Sequence changes in a nanobody designed against a Streptomyces DUF296 domain-containing protein

Target, the DUF296 domain-containing protein: MLTIEIPQDVEMMGRLTEELERRGVRDGAIASVIGAVDECTVSTMPRGDASSDVLRTYTDPLEMFGSGEVRDGVPHVHAVFGTADGSAVAGHVHAATARTWFVRVYVIPSA

Starting nanobody, numbered sequentially along the chain: EVQLVESGGGLVQAGGSLRLSCVASGIKVEDHALAWYRQPPGNERDWVATIVLDRLYYADSVKGRFTVSRDNAKNTLYLQMNSLEPEDTATYYCWDMNKAIWGQGTLVTVSS

Modelled complex:
């Protein structure tokens, strides 16, 4: 199992892609994503329409956890982000950046 | 059917510039997270840049030299590449992060 740390001021999905390439991971499970970010962009699906996407950016300190997979060297992460109001937002993560803390990613390569 | 078609690749001298285009159909480019990737000869695909909503992100190796943008009226994603180096030689791909669809790629060769 590999551990990848995403530092402050770095976009998580892009850096994760670069780190997976550097370590030779083409396919596998992202068993855990854990940390805190200050910005994320996620997508969800509109009511009654699974073939469309709604994108939203959140610019607030957010505790987060998630999981996903790596296919052909490209990570795919779904995550939940805790909001200041005690609610949560969740979805397909397209971008996330930590400015105060960091994100740690645990990866199990399949081959 | 979602399609992404890259163009604008070619042979360029080190220090030169190129602009790549990715014309999309079946989606609106302003509604998706889109990215450029590149695959150097004999190597794996590397992330280059992402555009989503009003956010732009770049790999460290291209930051300051490459600029991603889109033209919503033409449904096209662009990659402006300046100060090109031989290590930028690769096939460049457009990627739709929402749909998990690749384009066919366009080859960029940077000669020393």
């Amino acid at each position: 199992m590999l551990t990848i740390e995403i530092p402050q001021d770095v976009e998580m999905m892009g850096r994760l892609t670069e780190e997976l390439e550097r370590r030779g991971v083409r396919d596998g499970a992202i068993a855990s994503v854990i940390g805190a970010v200050d910005e994320c962009t996620v997508s969800t699906m509109p009511r009654g329409d699974a073939s469309s996407d709604v994108l939203r950016t959140y610019t607030d300190p957010l505790e987060m956890f998630g999981s996903g997979e790596v296919r052909d060297g490209v990570p795919h992460v779904h995550a939940v982000f805790g909001t200041a109001d005690g609610s949560a937002v969740a979805g397909h993560v397209h971008a996330a950046t930590a400015r105060t803390w960091f994100v740690r990613v645990y990866v199990i390569p399949s081959a | 059917e979602v399609q992404l078609v890259e163009s604008g690749g070619g042979l360029v001298q080190a220090g030169g510039s190129l602009r790549l285009s990715c014309v999309a159909s079946g989606i609106k480019v302003e509604d998706h997270a889109l990215a450029w990737y590149r695959q150097p000869p004999g190597n794996e695909r590397d992330w280059v840049a992402t555009i989503v909503l009003d956010r732009l992100y770049y790999a460290d190796s291209v930051k300051g030299r490459f600029t991603v943008s889109r033209d919503n009226a033409k449904n096209t994603l662009y990659l402006q590449m300046n100060s090109l180096e031989p290590e930028d030689t690769a096939t460049y791909y457009c990627w739709d992060m929402n749909k998990a669809i690749w384009g066919q790629g366009t080859l960029v060769t940077v000669s020393s």

All structures and effects described here are computed predictions, and none has been tested by experiment.

The A33R/K99N mutant may well bind the target far less tightly than the parent sequence. In the parent, Ala33 of CDR1 rests against target His94, and Lys99 of CDR3 hydrogen-bonds to the backbone of target Ser51. The mutant cannot be placed reliably, so crowding by arginine and the shorter reach of asparagine are only possible explanations.

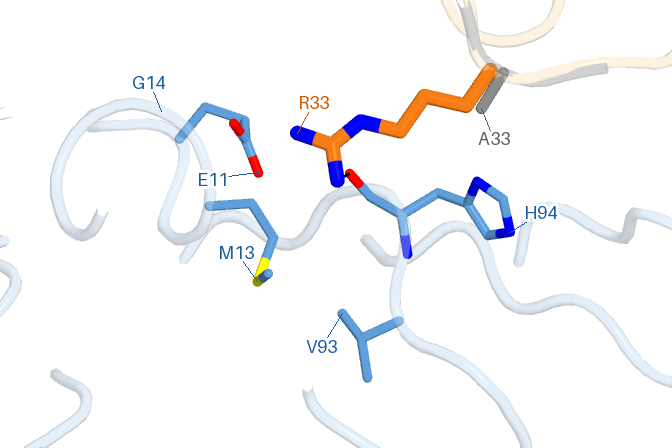
A33R near target Val93 and His94, with the old side chain gray, the new one orange and target residues blue. These views use one predicted model apiece and draw its polar contacts as dashes; the text goes by what most predictions agree on, which may be fewer bonds.

R55N/Y57H is predicted to give a much worse binder. In the parent's CDR2, Arg55 forms a salt bridge with target Glu39, while Tyr57 lies against target Glu11 and Ala95. The changes remove a positive charge and substitute a smaller, more polar ring. No dependable binding mode emerges, and either could be responsible.

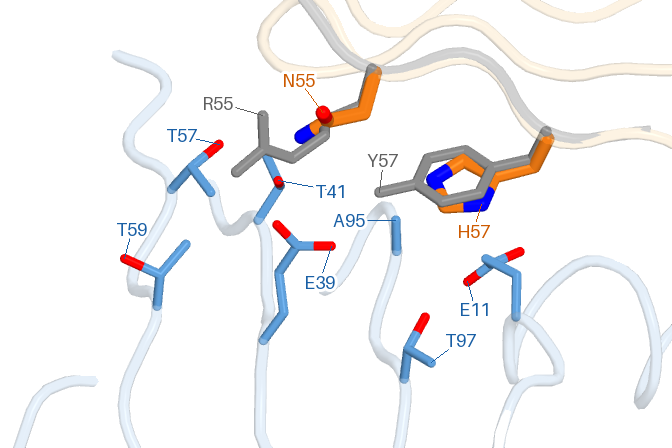
R55N/Y57H, overlaid on the parent's pose, near target Glu11, Glu39 and Ala95.

Per the model, A33F probably lowers affinity for the target sharply. The alanine contact with target His94 gives way to an uncertain placement of the nanobody. Both bulky replacements at this position fare badly, suggesting room for only a small side chain.

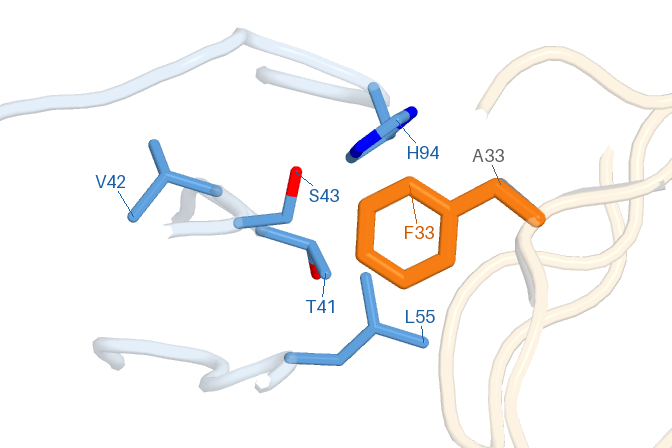
A33F, overlaid on the parent's pose, near target Leu55 and His94.

Y57R probably impairs binding severely. Arginine could in principle pair with target Glu11, but no convincing complex is obtained. A flexible, charged chain seems a poor substitute for the flat ring that covers target Glu11 and Ala95.

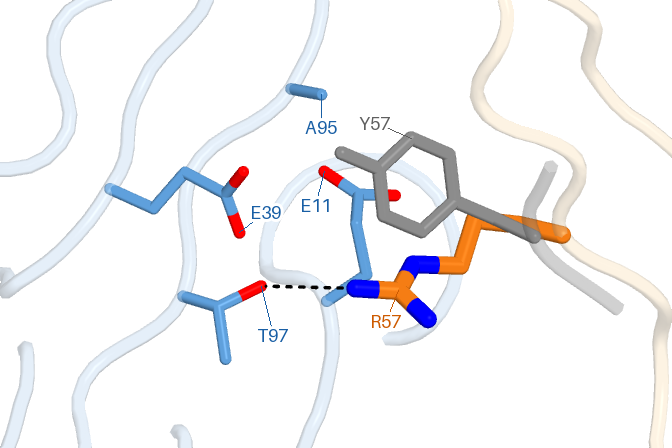
Y57R near target Glu11, Glu39 and Ala95.

Carrying Y57V, the modelled complex appears far less stable than that of the parent sequence, and its geometry is again unresolved. Valine is hydrophobic but short and branched, and presumably cannot span target Glu11 and Ala95 as tyrosine does.

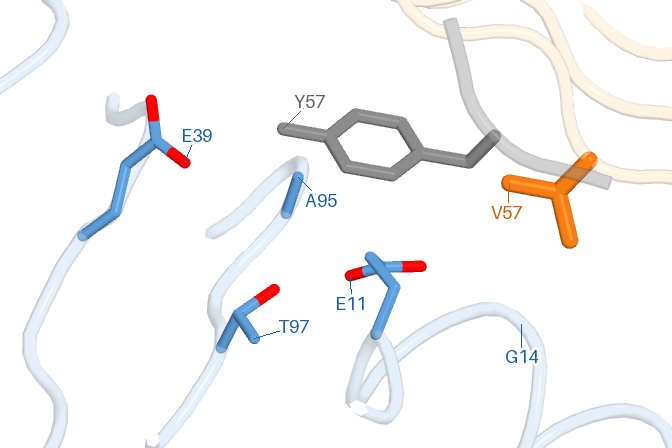
Y57V near target Glu11 and Ala95.

Against the target, the L56I/N98Q mutant performs better in the prediction than the parent sequence. Neither leucine nor isoleucine at CDR2 position 56 makes sustained contact with the target. In CDR3, Gln98 keeps the hydrogen bond to target Asp53 and the packing against target Asp53 and His94 made by Asn98, and also reaches target Leu55. Its extra methylene plausibly explains the gain, although an indirect effect of Ile56 is not excluded. Both changes enter the parent sequence.

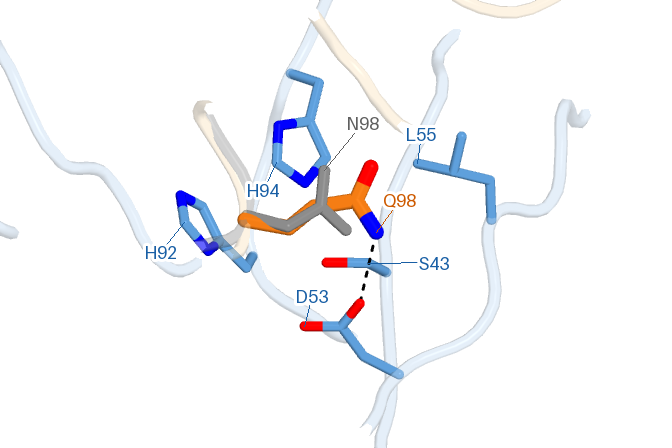
N98Q near target Asp53, Leu55 and His94.

The Y57S/A59I mutant may well bind far less tightly than the parent sequence. Ser57 retains contact with target Glu11 but loses target Ala95. In CDR2, Ile59 presses against target Glu18, which Ala59 only grazes, and framework Trp47 loses its packing on that glutamate. Nanobody Val52 gains contact with target His94. Both the missing ring and the added bulk could contribute to the decline.

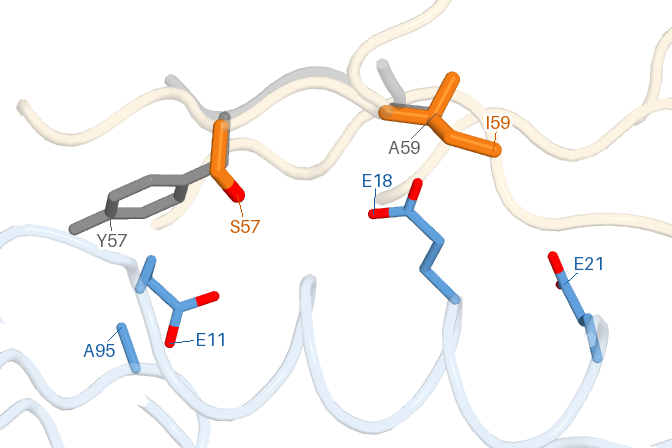
Y57S/A59I near target Glu11, Glu18 and Ala95.

R55Q/Y57F is predicted to give a better binder. Gln55 trades the salt bridge with target Glu39 for a hydrogen bond to target Thr41. Phe57 packs against target Glu11 and Ala95 as tyrosine does, suggesting that the ring matters more than the hydroxyl. Framework Asp46 also gains packing on target Glu21. The improvement cannot be assigned to one change, and both are carried forward.

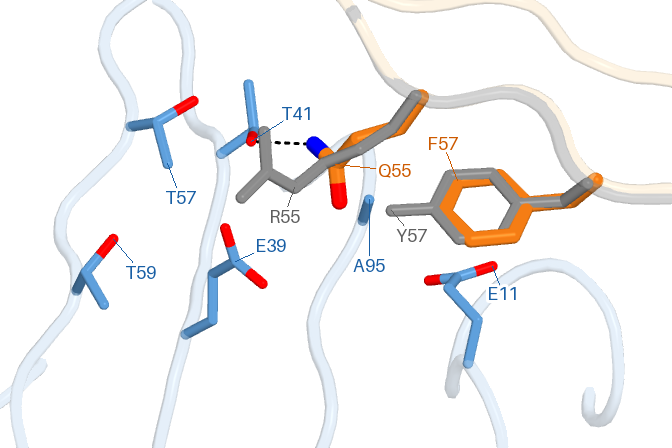
R55Q/Y57F near target Glu11, Glu39, Thr41 and Ala95.

Per the model, D31W/M97L probably lowers affinity greatly. At CDR1 position 31, tryptophan merely brushes target Leu55, as aspartate does, so its large hydrophobic surface finds little to cover. In CDR3, Met97 packs against target His94, whereas Leu97 only skims target His92 and His94. The branched leucine may fit less well, but its effect is not separated from that of Trp31.

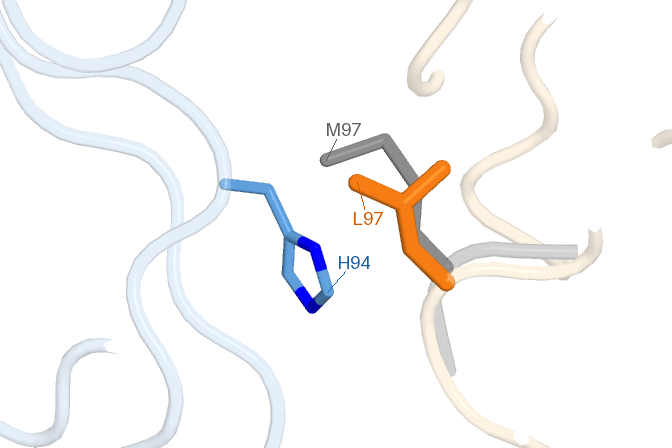
M97L beside target His94.

D31E/V52L probably impairs binding. Glu31 remains at the margin, hardly meeting target Leu55. In CDR2, Val52 contacts target Thr41 and Leu55, while Leu52 keeps Thr41 and exchanges Leu55 for His94. The longer side chain may suit this space less well, though Glu31 could share the cost.

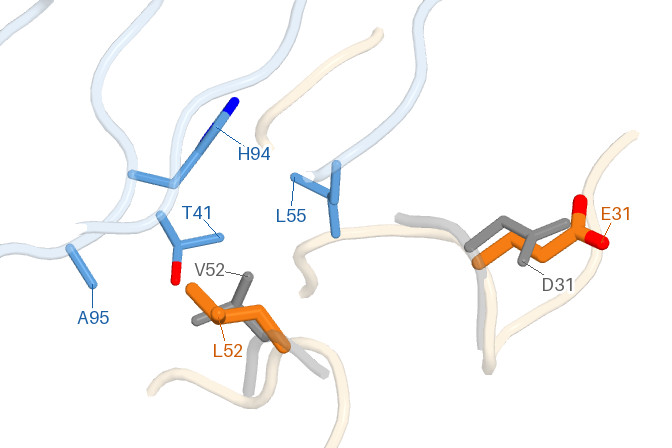
D31E/V52L near target Thr41, Leu55 and His94.

Carrying L53F/A59V, the modelled complex appears much less stable than that of the parent sequence. In CDR2, Phe53 extends the leucine's contact with target Leu55 to target Thr41 and Arg56. Val59 packs against target Glu18, and the backbone hydrogen bond between framework Asp60 and that glutamate disappears. Added contact evidently does not ensure a gain, and enlarging position 59 again coincides with a neighbor losing its hold on target Glu18.

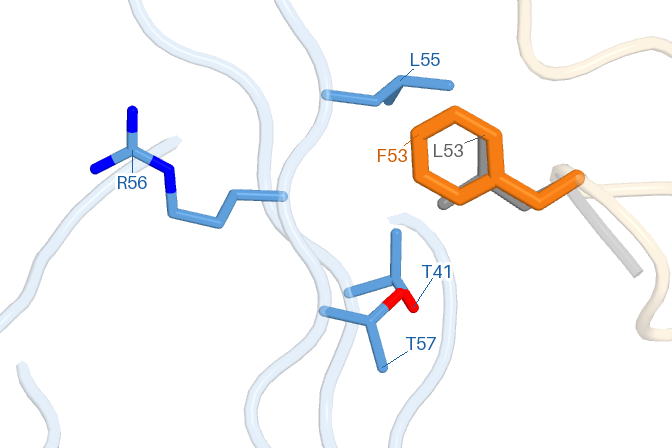
L53F near target Thr41, Leu55 and Arg56.

Against the target, the M97N mutant is predicted to outperform the parent sequence. Asn97 preserves the methionine's packing against target His94 and adds a hydrogen bond to it. A compact amide can both donate and accept hydrogen bonds, which likely suits this histidine better than a purely nonpolar contact. This single change joins the parent sequence.

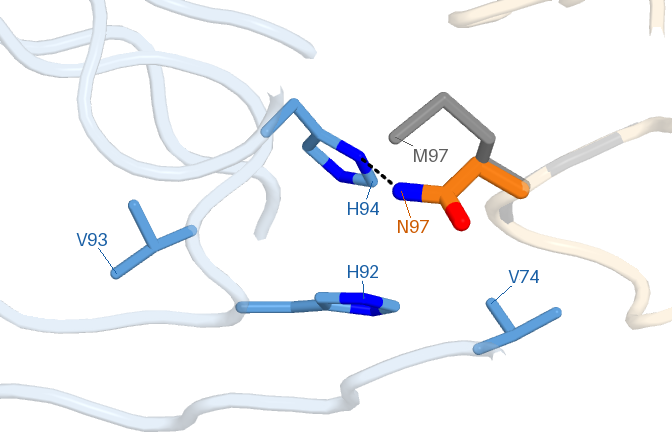
M97N near target His92 and His94.

Taken alone, V52E may well make the nanobody bind far less tightly than the parent sequence. Val52 lies against target Leu55, whereas the glutamate mutant has no trustworthy placement. Burying a longer, charged side chain beside a leucine is probably costly.

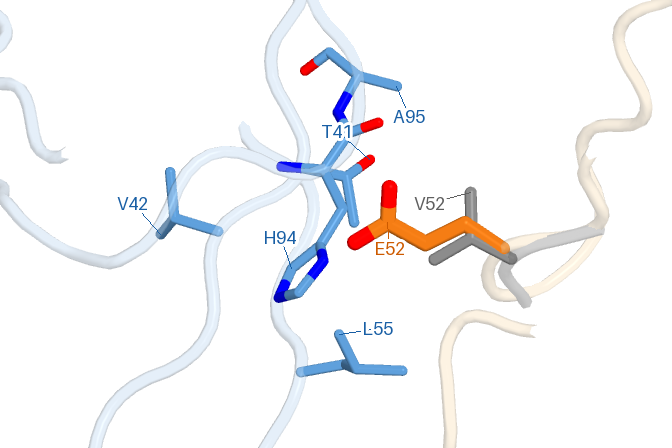
V52E, overlaid on the parent's pose, near target Thr41, Leu55 and His94.

Q98Y is predicted to give a much worse binder. Gln98 packs against target Asp53, Leu55 and His94. Tyr98 keeps Asp53 and picks up target Ser52 but abandons the other two, while nanobody Val52 gains contact with target His94. The rigid ring apparently cannot occupy the space that the slender glutamine fills.

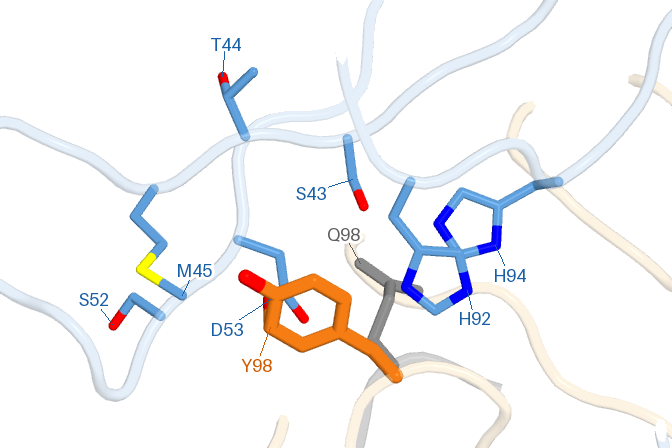
Q98Y near target Ser52, Asp53 and His94.

Per the model, D31Y/A59L probably reduces affinity substantially. Tyr31, like aspartate, makes only glancing contact with target Leu55. Leu59 packs against target Glu18, and two backbone hydrogen bonds are lost, one between nanobody Trp47 and target Glu21 and one between nanobody Asp60 and target Glu18. Relief of the like-charge approach within the latter pair does not appear to compensate. Larger residues at position 59 may push the framework off this target helix, although none is tested alone.

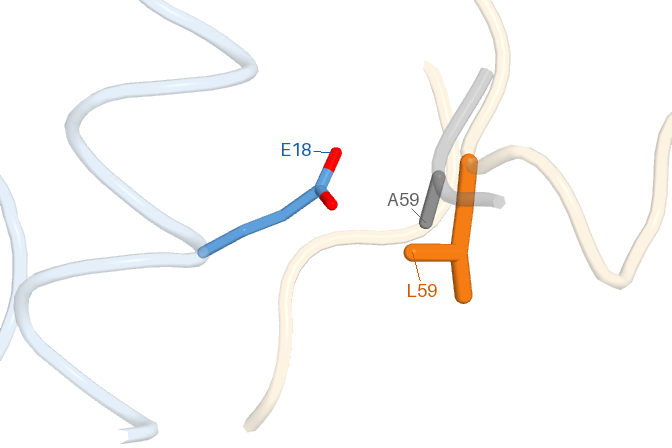
A59L beside target Glu18.

L53S/Q55R probably makes little difference to binding. Ser53 gives up the leucine's packing on target Leu55 and only lightly touches target Thr41, Leu55 and Thr57. Arg55 recovers the salt bridge with target Glu39 in place of the hydrogen bond to Thr41, and nanobody Val52 gains packing on Thr41. The changes may offset each other or may each be nearly neutral, and neither is retained.

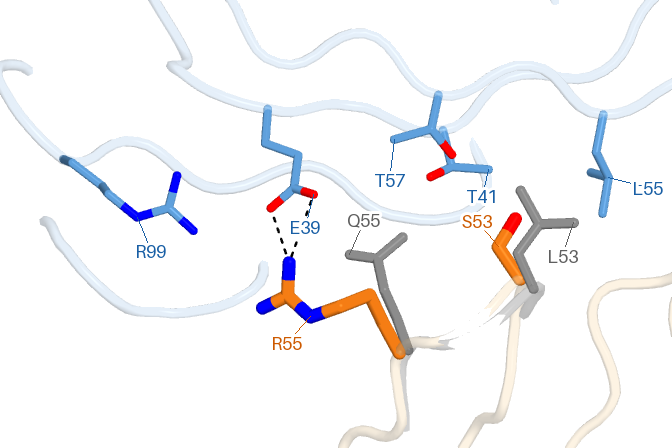
L53S/Q55R near target Glu39, Thr41 and Leu55.

The best design overall carries R55Q/L56I/Y57F/M97N/N98Q. It is predicted to bind far better than the starting nanobody, with a confidently modelled interface.

Final sequence: EVQLVESGGGLVQAGGSLRLSCVASGIKVEDHALAWYRQPPGNERDWVATIVLDQIFYADSVKGRFTVSRDNAKNTLYLQMNSLEPEDTATYYCWDNQKAIWGQGTLVTVSS

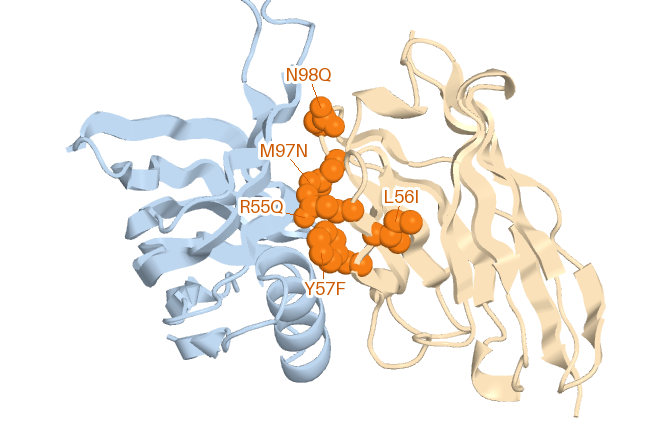
The whole final complex, with the target pale blue, the nanobody pale orange and side chains that differ from the start as orange spheres.

The predictions favor small residues and amides around target His94: alanine at nanobody position 33, asparagine at 97 to hydrogen-bond to the histidine, and glutamine at 98 to bridge it with target Asp53 and Leu55. They favor a phenyl ring at nanobody position 57 over target Glu11 and Ala95, and a compact hydrophobic valine at 52 against target Leu55. Nanobody position 55 appears to accept either glutamine directed at target Thr41 or arginine directed at target Glu39.

The remaining modelled interface relies on residues kept from the start. Nanobody Trp47 lies on the target helix at Gly14, Thr17 and Glu18, and Tyr37, Trp95 and Trp102 surround target Val74. Nanobody Glu44 and Arg45 form salt bridges with target Arg26 and Asp72, respectively, while nanobody Leu53 contacts target Leu55 and Lys99 bonds to the backbone of target Ser51.

In the nanobody, the predictions disfavor bulk at position 33, a negative charge at 52, loss of the six-membered ring at 57 and tyrosine at 98. Less certainly, since the changes come only in pairs, they argue against enlarging Ala59 and show no benefit from larger residues at the peripheral position 31.